The target is an OST-HTH/LOTUS domain-containing protein from Dysgonomonas, possibly just one domain of it: MGSGDTHETILQKESHIFDEAFDFFEKECVTFSELGFVLKKIYPQYKPRRYGCKTLGAIYEKLDKYEIIQPEKKGASYFVRKK

The starting design is a 94-residue minibinder: DDLEINSLRYDEEDDGEIYFVLDYVYNDQPGTLTYNVNTNTVTTNEDAEGVTFDDKNGTLTFKDAGFTIDFAADLANLSADELDKYADKIIDQV

Folding the sequences together gives this model.
Amino acid sequence: MGSGDTHETILQKESHIFDEAFDFFEKECVTFSELGFVLKKIYPQYKPRRYGCKTLGAIYEKLDKYEIIQPEKKGASYFVRKK
Amino acid sequence: DDLEINSLRYDEEDDGEIYFVLDYVYNDQPGTLTYNVNTNTVTTNEDAEGVTFDDKNGTLTFKDAGFTIDFAADLANLSADELDKYADKIIDQV
């Protein structure tokens, strides 16, 4: 059982970097590849595994203020939106 | 060499078609591509240098990263309930 420095605690302390990446685009809906592109620019040492995740998408799934939208047209890219 | 998979998910449409949707950053270029399992085809939202799909073998290659996904071969040996784990295995290879 982790305490103090769990992946969840680290994500809570550092969640602002994911907000910064999202807010860079100034639009309602942003794809994971767009977020990944900007995040690497502003935080090049970022790694998903620091937060217990294998991908950036998994990180946004854990952040309560965001929702992942599967478009009605199958095969289209998913996007992130603020709740 | 600088490939990050930001998301890999599969979707099943009402008619039984299955898609894998890959969101990535490759050589500082963001991209999305979709592999249709039923037709063995890839579509992309933009042409990316060094990212090719060989439809004869069902393989997707990121040339400079030396990374290849053998969709057709991999999926021939999987049941439907293994598709989520398959996506995870691809992510683990990067």
């Amino acid at each position: 059982m982790g305490s103090g420095d769990t992946h969840e605690t680290i994500l809570q302390k550092e969640s602002h970097i994911f907000d910064e990446a999202f807010d860079f685009f100034e639009k309602e809906c942003v794809t994971f590849s767009e977020l990944g592109f900007v995040l690497k620019k502003i935080y090049p040492q970022y790694k998903p595994r620091r937060y217990g995740c294998k991908t950036l998408g998994a990180i946004y799934e854990k952040l309560d203020k965001y929702e992942i939208i599967q478009p009605e047209k199958k095969g289209a890219s998913y996007f992130v939106r603020k709740k | 060499d600088d490939l990050e998979i930001n998301s890999l998910r599969y979707d099943e449409e009402d008619d039984g078609e299955i898609y894998f949707v890959l969101d990535y950053v490759y050589n500082d270029q963001p991209g999305t591509l979709t592999y249709n399992v039923n037709t063995n085809t890839v579509t992309t939202n933009e042409d990316a240098e060094g990212v090719t799909f060989d439809d004869k073998n069902g393989t997707l290659t990121f040339k400079d990263a030396g990374f290849t996904i053998d969709f057709a071969a991999d999926l021939a040996n999987l049941s439907a309930d293994e598709l989520d784990k398959y996506a995870d295995k691809i992510i683990d290879q990067v």

The site spans a helical face of the target, including Phe32, Gly36, Phe37 and Lys40, and a loop running from Lys73 to Tyr78. The binder lays its strands across both, with its Asn6 making a backbone hydrogen bond to target Gly57, while its second helix reaches target Lys54. All structures and outcomes here are computed, and none comes from an assay. Each variant mutates the incumbent, the best binder design so far, and is compared with it.

N6M with R9K comes out ahead in the prediction. Both sit on the binder's first strand. Met6 keeps the backbone bond to target Gly57, adds one to Thr55, and extends its reach from Phe32 to Gly36 and Leu56, a nonpolar patch that plausibly suits a flexible, greasy side chain. Lys9 retains arginine's salt bridge to target Glu61 and also touches Phe32. Credit cannot be divided, and the pair becomes the incumbent.

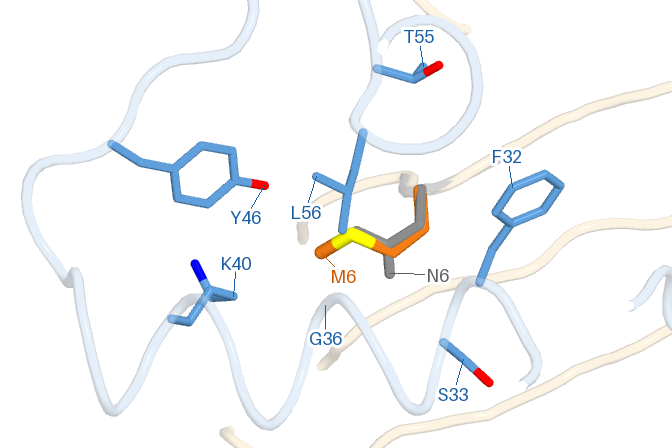
N6M beside target Phe32, Gly36 and Leu56, with the old side chain gray, the new one orange and target residues blue. Here and below, any dashes link polar atoms that lie close in one sampled model; the text goes by what most predictions agree on, which may be fewer bonds.

M6F, K9R, E13A and T32S together bring a large predicted loss. Phe6 touches more of the target, including Lys40 and Tyr46, but binder Glu4 loses its hydrogen bond to that tyrosine, so the rigid ring may crowd its neighbors. Arg9 gives up target Phe32, while Ala13 and Ser32 stay in contact with the loop.

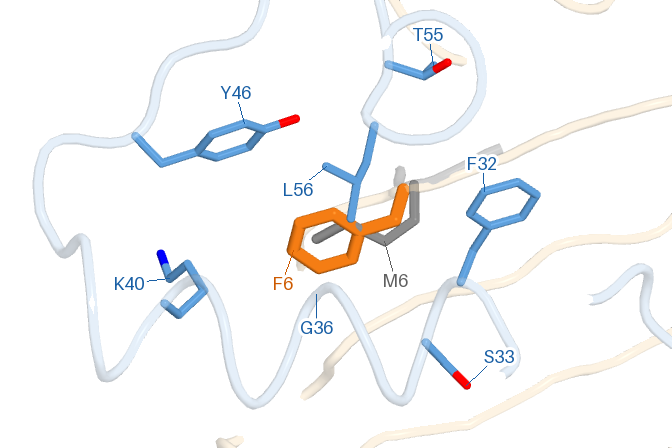
M6F among target Phe32, Gly36, Lys40 and Tyr46.

The variant with E4H and D28E falls far behind in the prediction. Binder Glu4, on the first strand, forms a salt bridge with target Lys40 and a hydrogen bond with Tyr46. Histidine still hydrogen-bonds to the lysine, but offers no negative charge and loses the tyrosine. Loop position 28 only grazes the target either way, making Glu4 the likelier explanation.

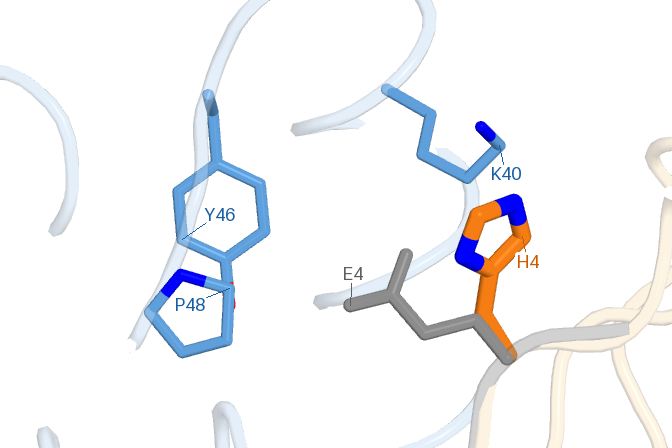
E4H near target Lys40 and Tyr46.

E4L, M6H, E17G and Y24R give a much poorer predicted binder, with no reliable placement on the target. The set removes the acids paired with target Lys40 and Lys74, puts a polar ring by the Phe32 patch, and introduces glycine, a weak strand former, into the second strand. Any of these could contribute.

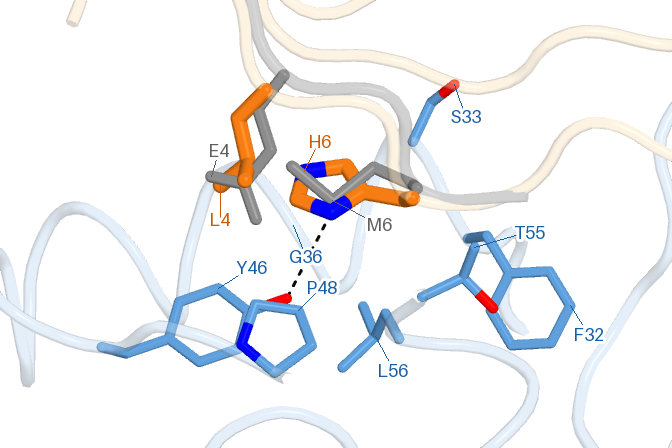
M6H and E4L with target Phe32, Tyr46 and Leu56.

D92H alone is inferior by the score. Asp92, on the binder's second helix, forms salt bridges with target Arg49 and Lys54, whereas histidine merely brushes Arg49. Binder Asp88 picks up the lysine, apparently without making up the difference. This basic corner seems to favor an acid at position 92.

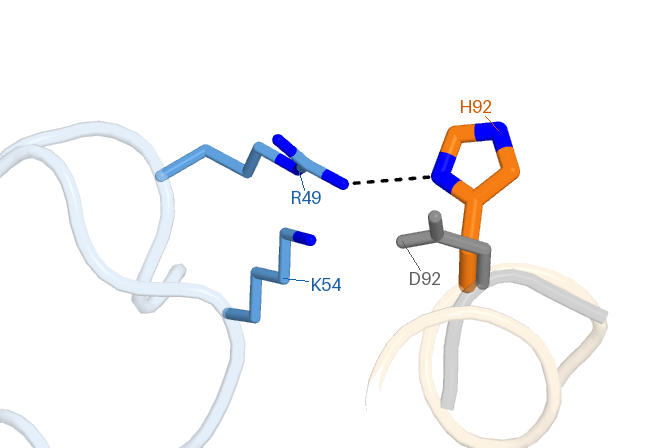
D92H facing target Arg49 and Lys54.

With Y19L and I91S, the design is expected to be a weaker binder. Leu19 on the second strand still rests against target Lys74, as tyrosine does. Ser91, however, hardly reaches target Lys54 and Thr55, which isoleucine covers. Lost nonpolar packing from the helix is a reasonable explanation, though the missing ring at 19 may also matter.

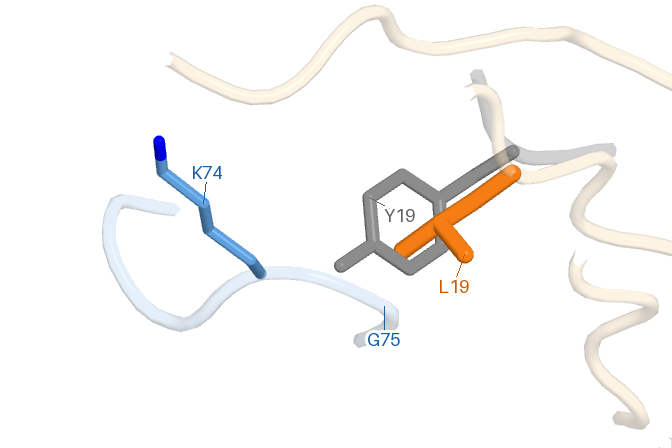
Y19L next to target Lys74 and Gly75.

M6E plus E13A is a predicted loss. Glu6 gains a salt bridge to target Lys40 but lets go of Leu56 and Thr55, and binder Glu4 loses its bond to Tyr46. Ala13 still touches target Lys74. The new ion pair may not repay the cost of putting a charge against a nonpolar patch.

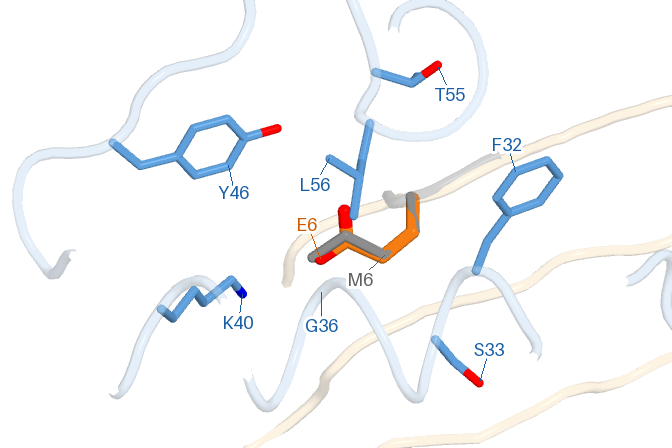
M6E between target Phe32 and Lys40.

D11E and D15E leave the prediction about level, so the incumbent stays. Glu11 preserves the first strand's hydrogen bond to target Gln70, while Glu15, in a binder loop, no longer pairs with target Lys74. That salt bridge appears dispensable, perhaps because binder Glu17 also serves the lysine.

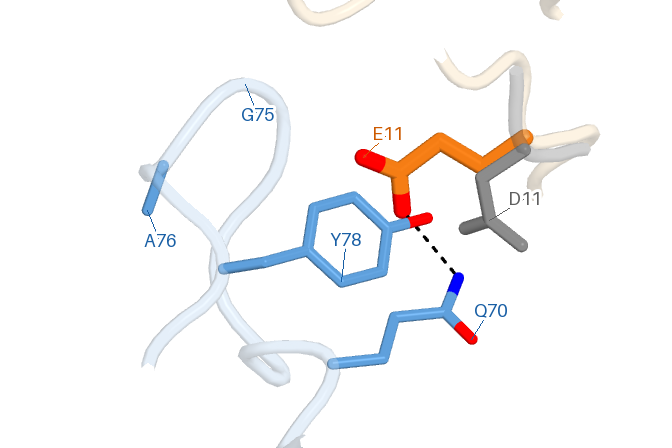
D11E near target Gln70 and Tyr78.

E4D, E17D, Y19F and Y24F also make little predicted difference and are not kept. The shorter acids maintain their salt bridges to target Lys40 and Lys74, although Asp4 misses Tyr46. Phe19 lies against target Lys74 and Gly75, and position 24 remains peripheral. Charge seems more important than reach for these acids, and neither tyrosine hydroxyl looks essential.

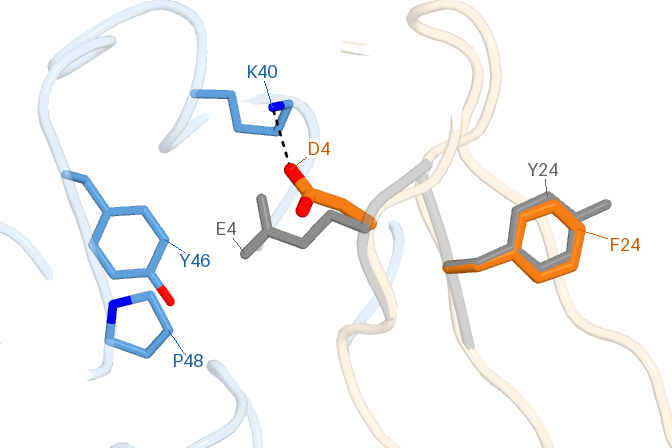
E4D and Y24F, with target Lys40, Tyr46 and Pro48 drawn.

Reverting position 6 with M6N produces a large predicted loss, and no trustworthy pose emerges. Methionine's packing against target Phe32, Gly36 and Leu56 seems valuable alongside binder Lys9. Yet the starting design docks with Asn6, so lost packing alone cannot explain so steep a fall.

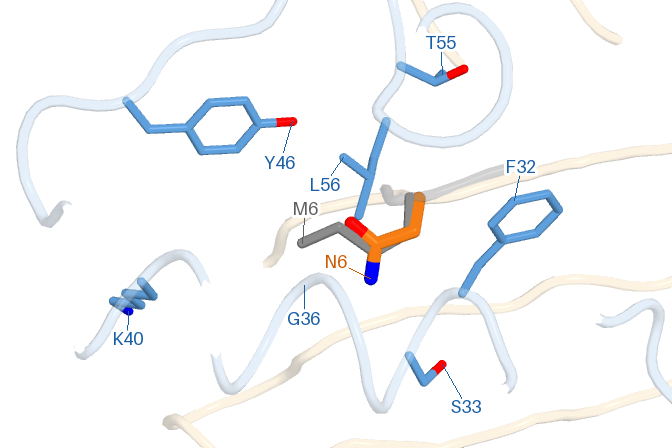
M6N by target Phe32, Gly36 and Leu56.

Pairing M6N with K9H comes out roughly even with the incumbent, which stays. Asn6 touches target Phe32 and makes backbone bonds to Leu56 and Gly57. His9 keeps target Tyr78 but loses the Glu61 salt bridge, and binder Asp28 replaces Glu4 as the partner of target Lys40. The contacts do not explain why asparagine is tolerated here, but the result cautions against treating Met6 or Lys9 as indispensable.

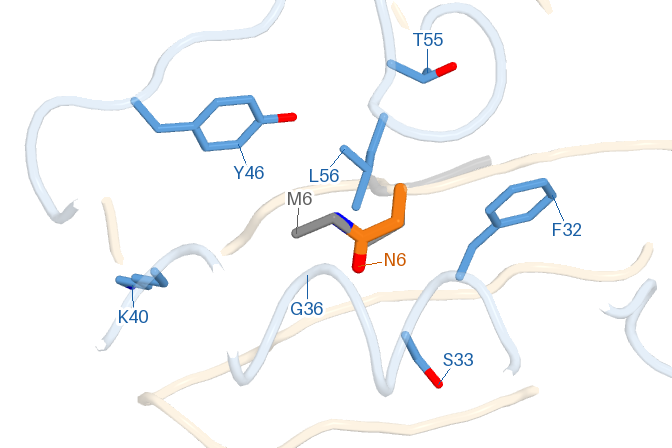
M6N with target Phe32, Thr55 and Leu56.

Y10F with E17N is neither a predicted gain nor a loss, and is set aside. Position 10 goes from grazing target Tyr78 to no stable contact. Asn17 drops the salt bridge to target Lys74, while binder Asp15 settles against that lysine, suggesting again that these acids can cover for each other.

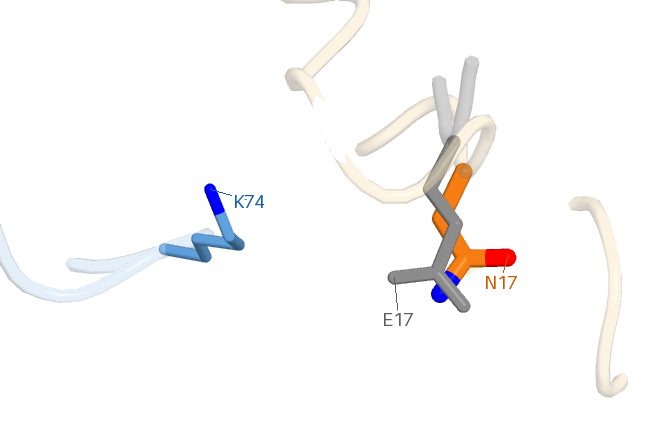
E17N near target Lys74.

E4F, K9R, Y24L and T32Y are far inferior by the score, and the binder finds no dependable pose. The acid facing target Lys40 is gone, and a bulky ring replaces the small third-strand threonine beside target Ser77. Both are plausible causes, but neither is isolated.

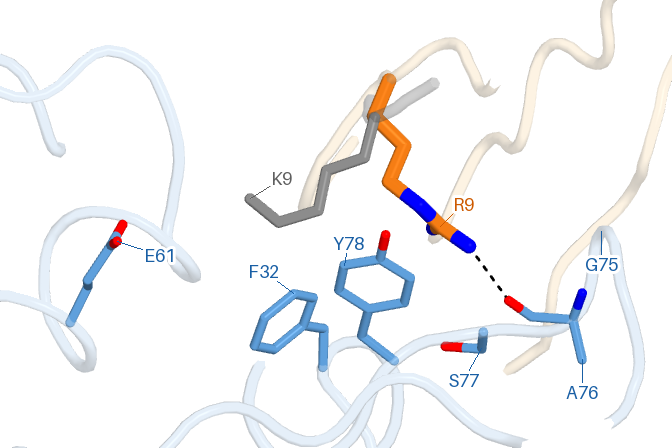
K9R among target Phe32, Glu61 and Tyr78.

Y10R, E13F, D15N and V25A make a much poorer predicted binder. Val25, on the second strand, fits against target Gly36, Phe37 and Lys40. Alanine loses all of that, and binder Pro30 slips off Phe37 too. Phe13 still touches target Lys74, but the salt bridges from positions 15 and 17 both vanish, and Arg10 finds no lasting partner. Lost packing and lost charge pairing may compound each other.

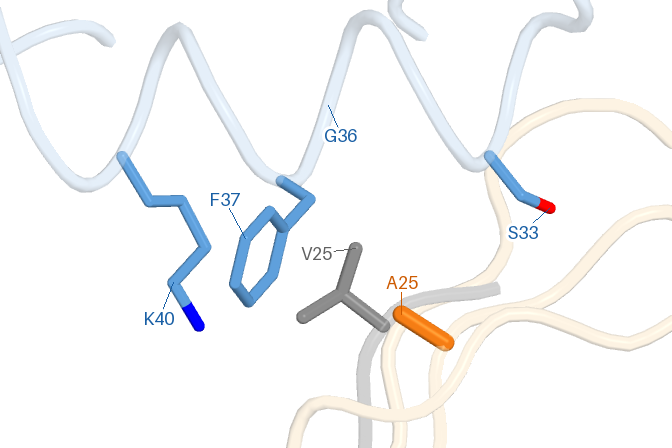
V25A opposite target Gly36, Phe37 and Lys40.

The combination E4Y, E13D, D15S and T34S comes out behind in the prediction. Tyr4 leans on target Lys40 without glutamate's salt bridge or its bond to Tyr46, and target Lys74 again loses its salt bridges. Asp13 and Ser34 preserve their predecessors' contacts, so suspicion falls on the removed acids.

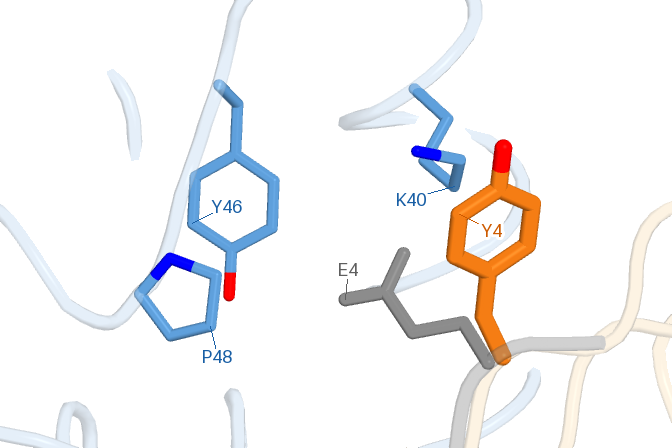
E4Y beside target Lys40 and Tyr46.

D23R by itself causes a large predicted loss, leaving no credible pose. Asp23 sits on the second strand in the middle of the interface, touching target Phe32 and hydrogen-bonding to Ser77. Arginine is probably too long for this space, and it cannot accept a hydrogen bond as aspartate does.

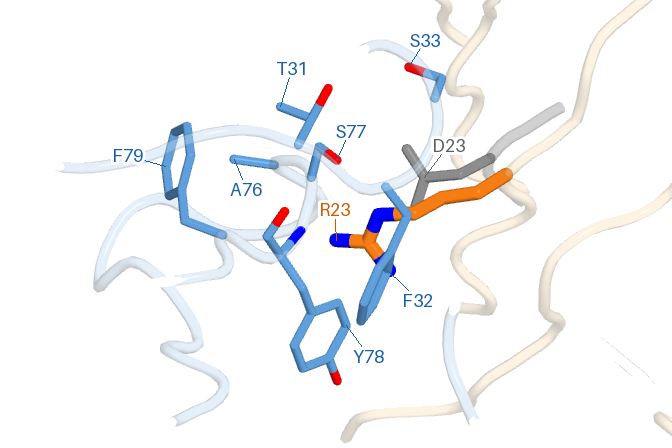
D23R laid onto the earlier design's pose, near target Phe32, Ser33 and Ser77.

D11Y is expected to be a stronger binder and becomes the incumbent. Where aspartate reaches only target Gln70, tyrosine lies against both Gln70 and Tyr78 and hydrogen-bonds to the backbone of Gly75. Binder Tyr10 also gains a backbone bond to target Tyr78. A ring with a polar tip seems well matched to this loop, enough to outweigh lost salt bridges to target Lys74 and Arg49.

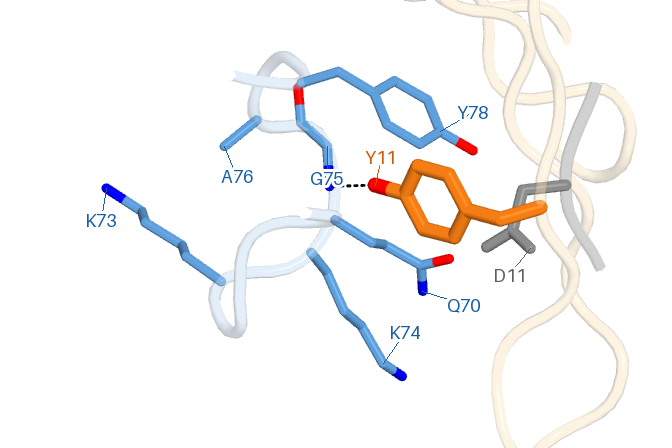
D11Y among target Gln70, Gly75 and Tyr78.

S7E and V21A register a predicted loss. Glu7, on the first strand, keeps contact with target Phe32 but brings its negative charge close to Glu61. Ala21, on the second, retains target Ser77 and loses Tyr78. Repulsion, thinner packing or both could be responsible, despite some new hydrogen bonds elsewhere.

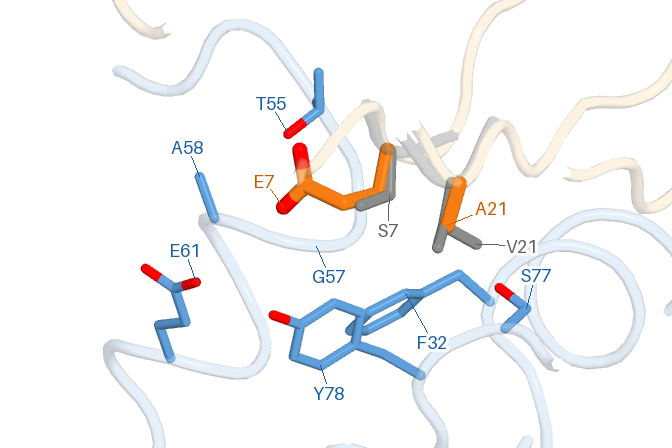
S7E and V21A with target Phe32, Glu61, Ser77 and Tyr78.

D1S, Y10H, Y19F and N45L yield a better predicted binder and are carried forward. Leu45 on the fourth strand packs against target Ala76 and Ser77, where asparagine has no stable contact. Ser1 stays off the target, His10 keeps the backbone bond to Tyr78, and Phe19 keeps Lys74 and Gly75. Binder Tyr11 also gains a bond to the backbone of target Ala76. Leucine's added surface is the most obvious explanation, though no variant tests it alone.

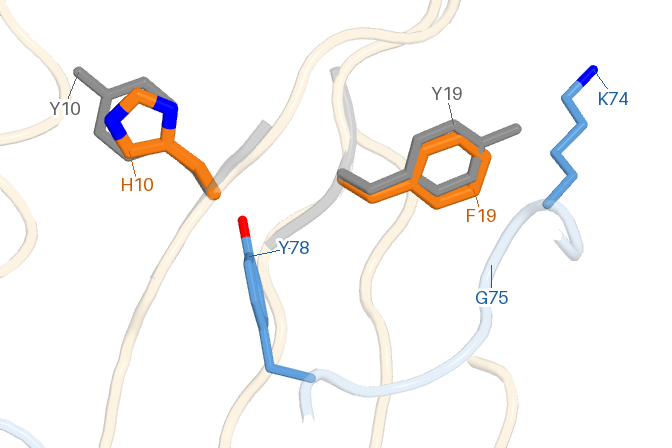
Y19F and Y10H with target Lys74, Gly75 and Tyr78.

That design is the overall best, carrying D1S, N6M, R9K, Y10H, D11Y, Y19F and N45L. It has a confidently modelled interface and is far ahead of the start in the prediction: SDLEIMSLKHYEEDDGEIFFVLDYVYNDQPGTLTYNVNTNTVTTLEDAEGVTFDDKNGTLTFKDAGFTIDFAADLANLSADELDKYADKIIDQV

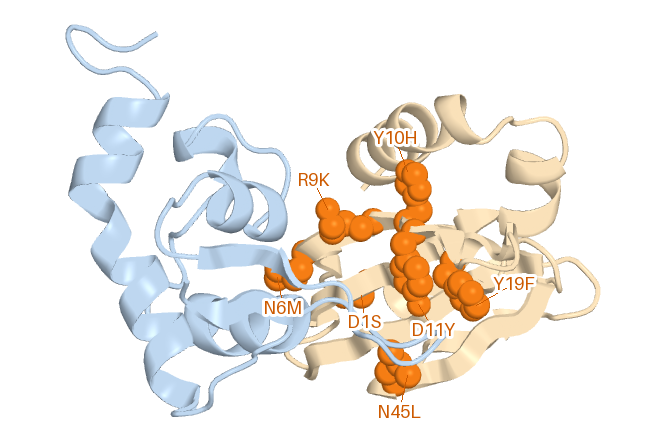
The whole final complex, with the target pale blue, the binder pale orange and side chains that differ from the start as orange spheres.

For this target, the predictions favor a first strand held by backbone bonds to target Gly57 and Tyr78, with nonpolar packing around it. Methionine at binder position 6 suits the Phe32 patch, although asparagine's effect depends on context. Tyrosine at 11 has the clearest support as an improvement. Variants that shrink Val21, Val25 or Ile91 fare worse, always alongside other mutations, and leucine at 45 is a promising addition.

The predictions also favor acids at binder position 4 for target Lys40, at 92 for Lys54, and at 15 or 17 for Lys74. Lysine at 9 complements target Glu61 without appearing essential, and the central position 23 is best left as a short hydrogen-bond acceptor. They argue against arginine at 23 and histidine at 92 and, more tentatively, against phenylalanine or glutamate at 6 and an acid at 7 beside target Glu61.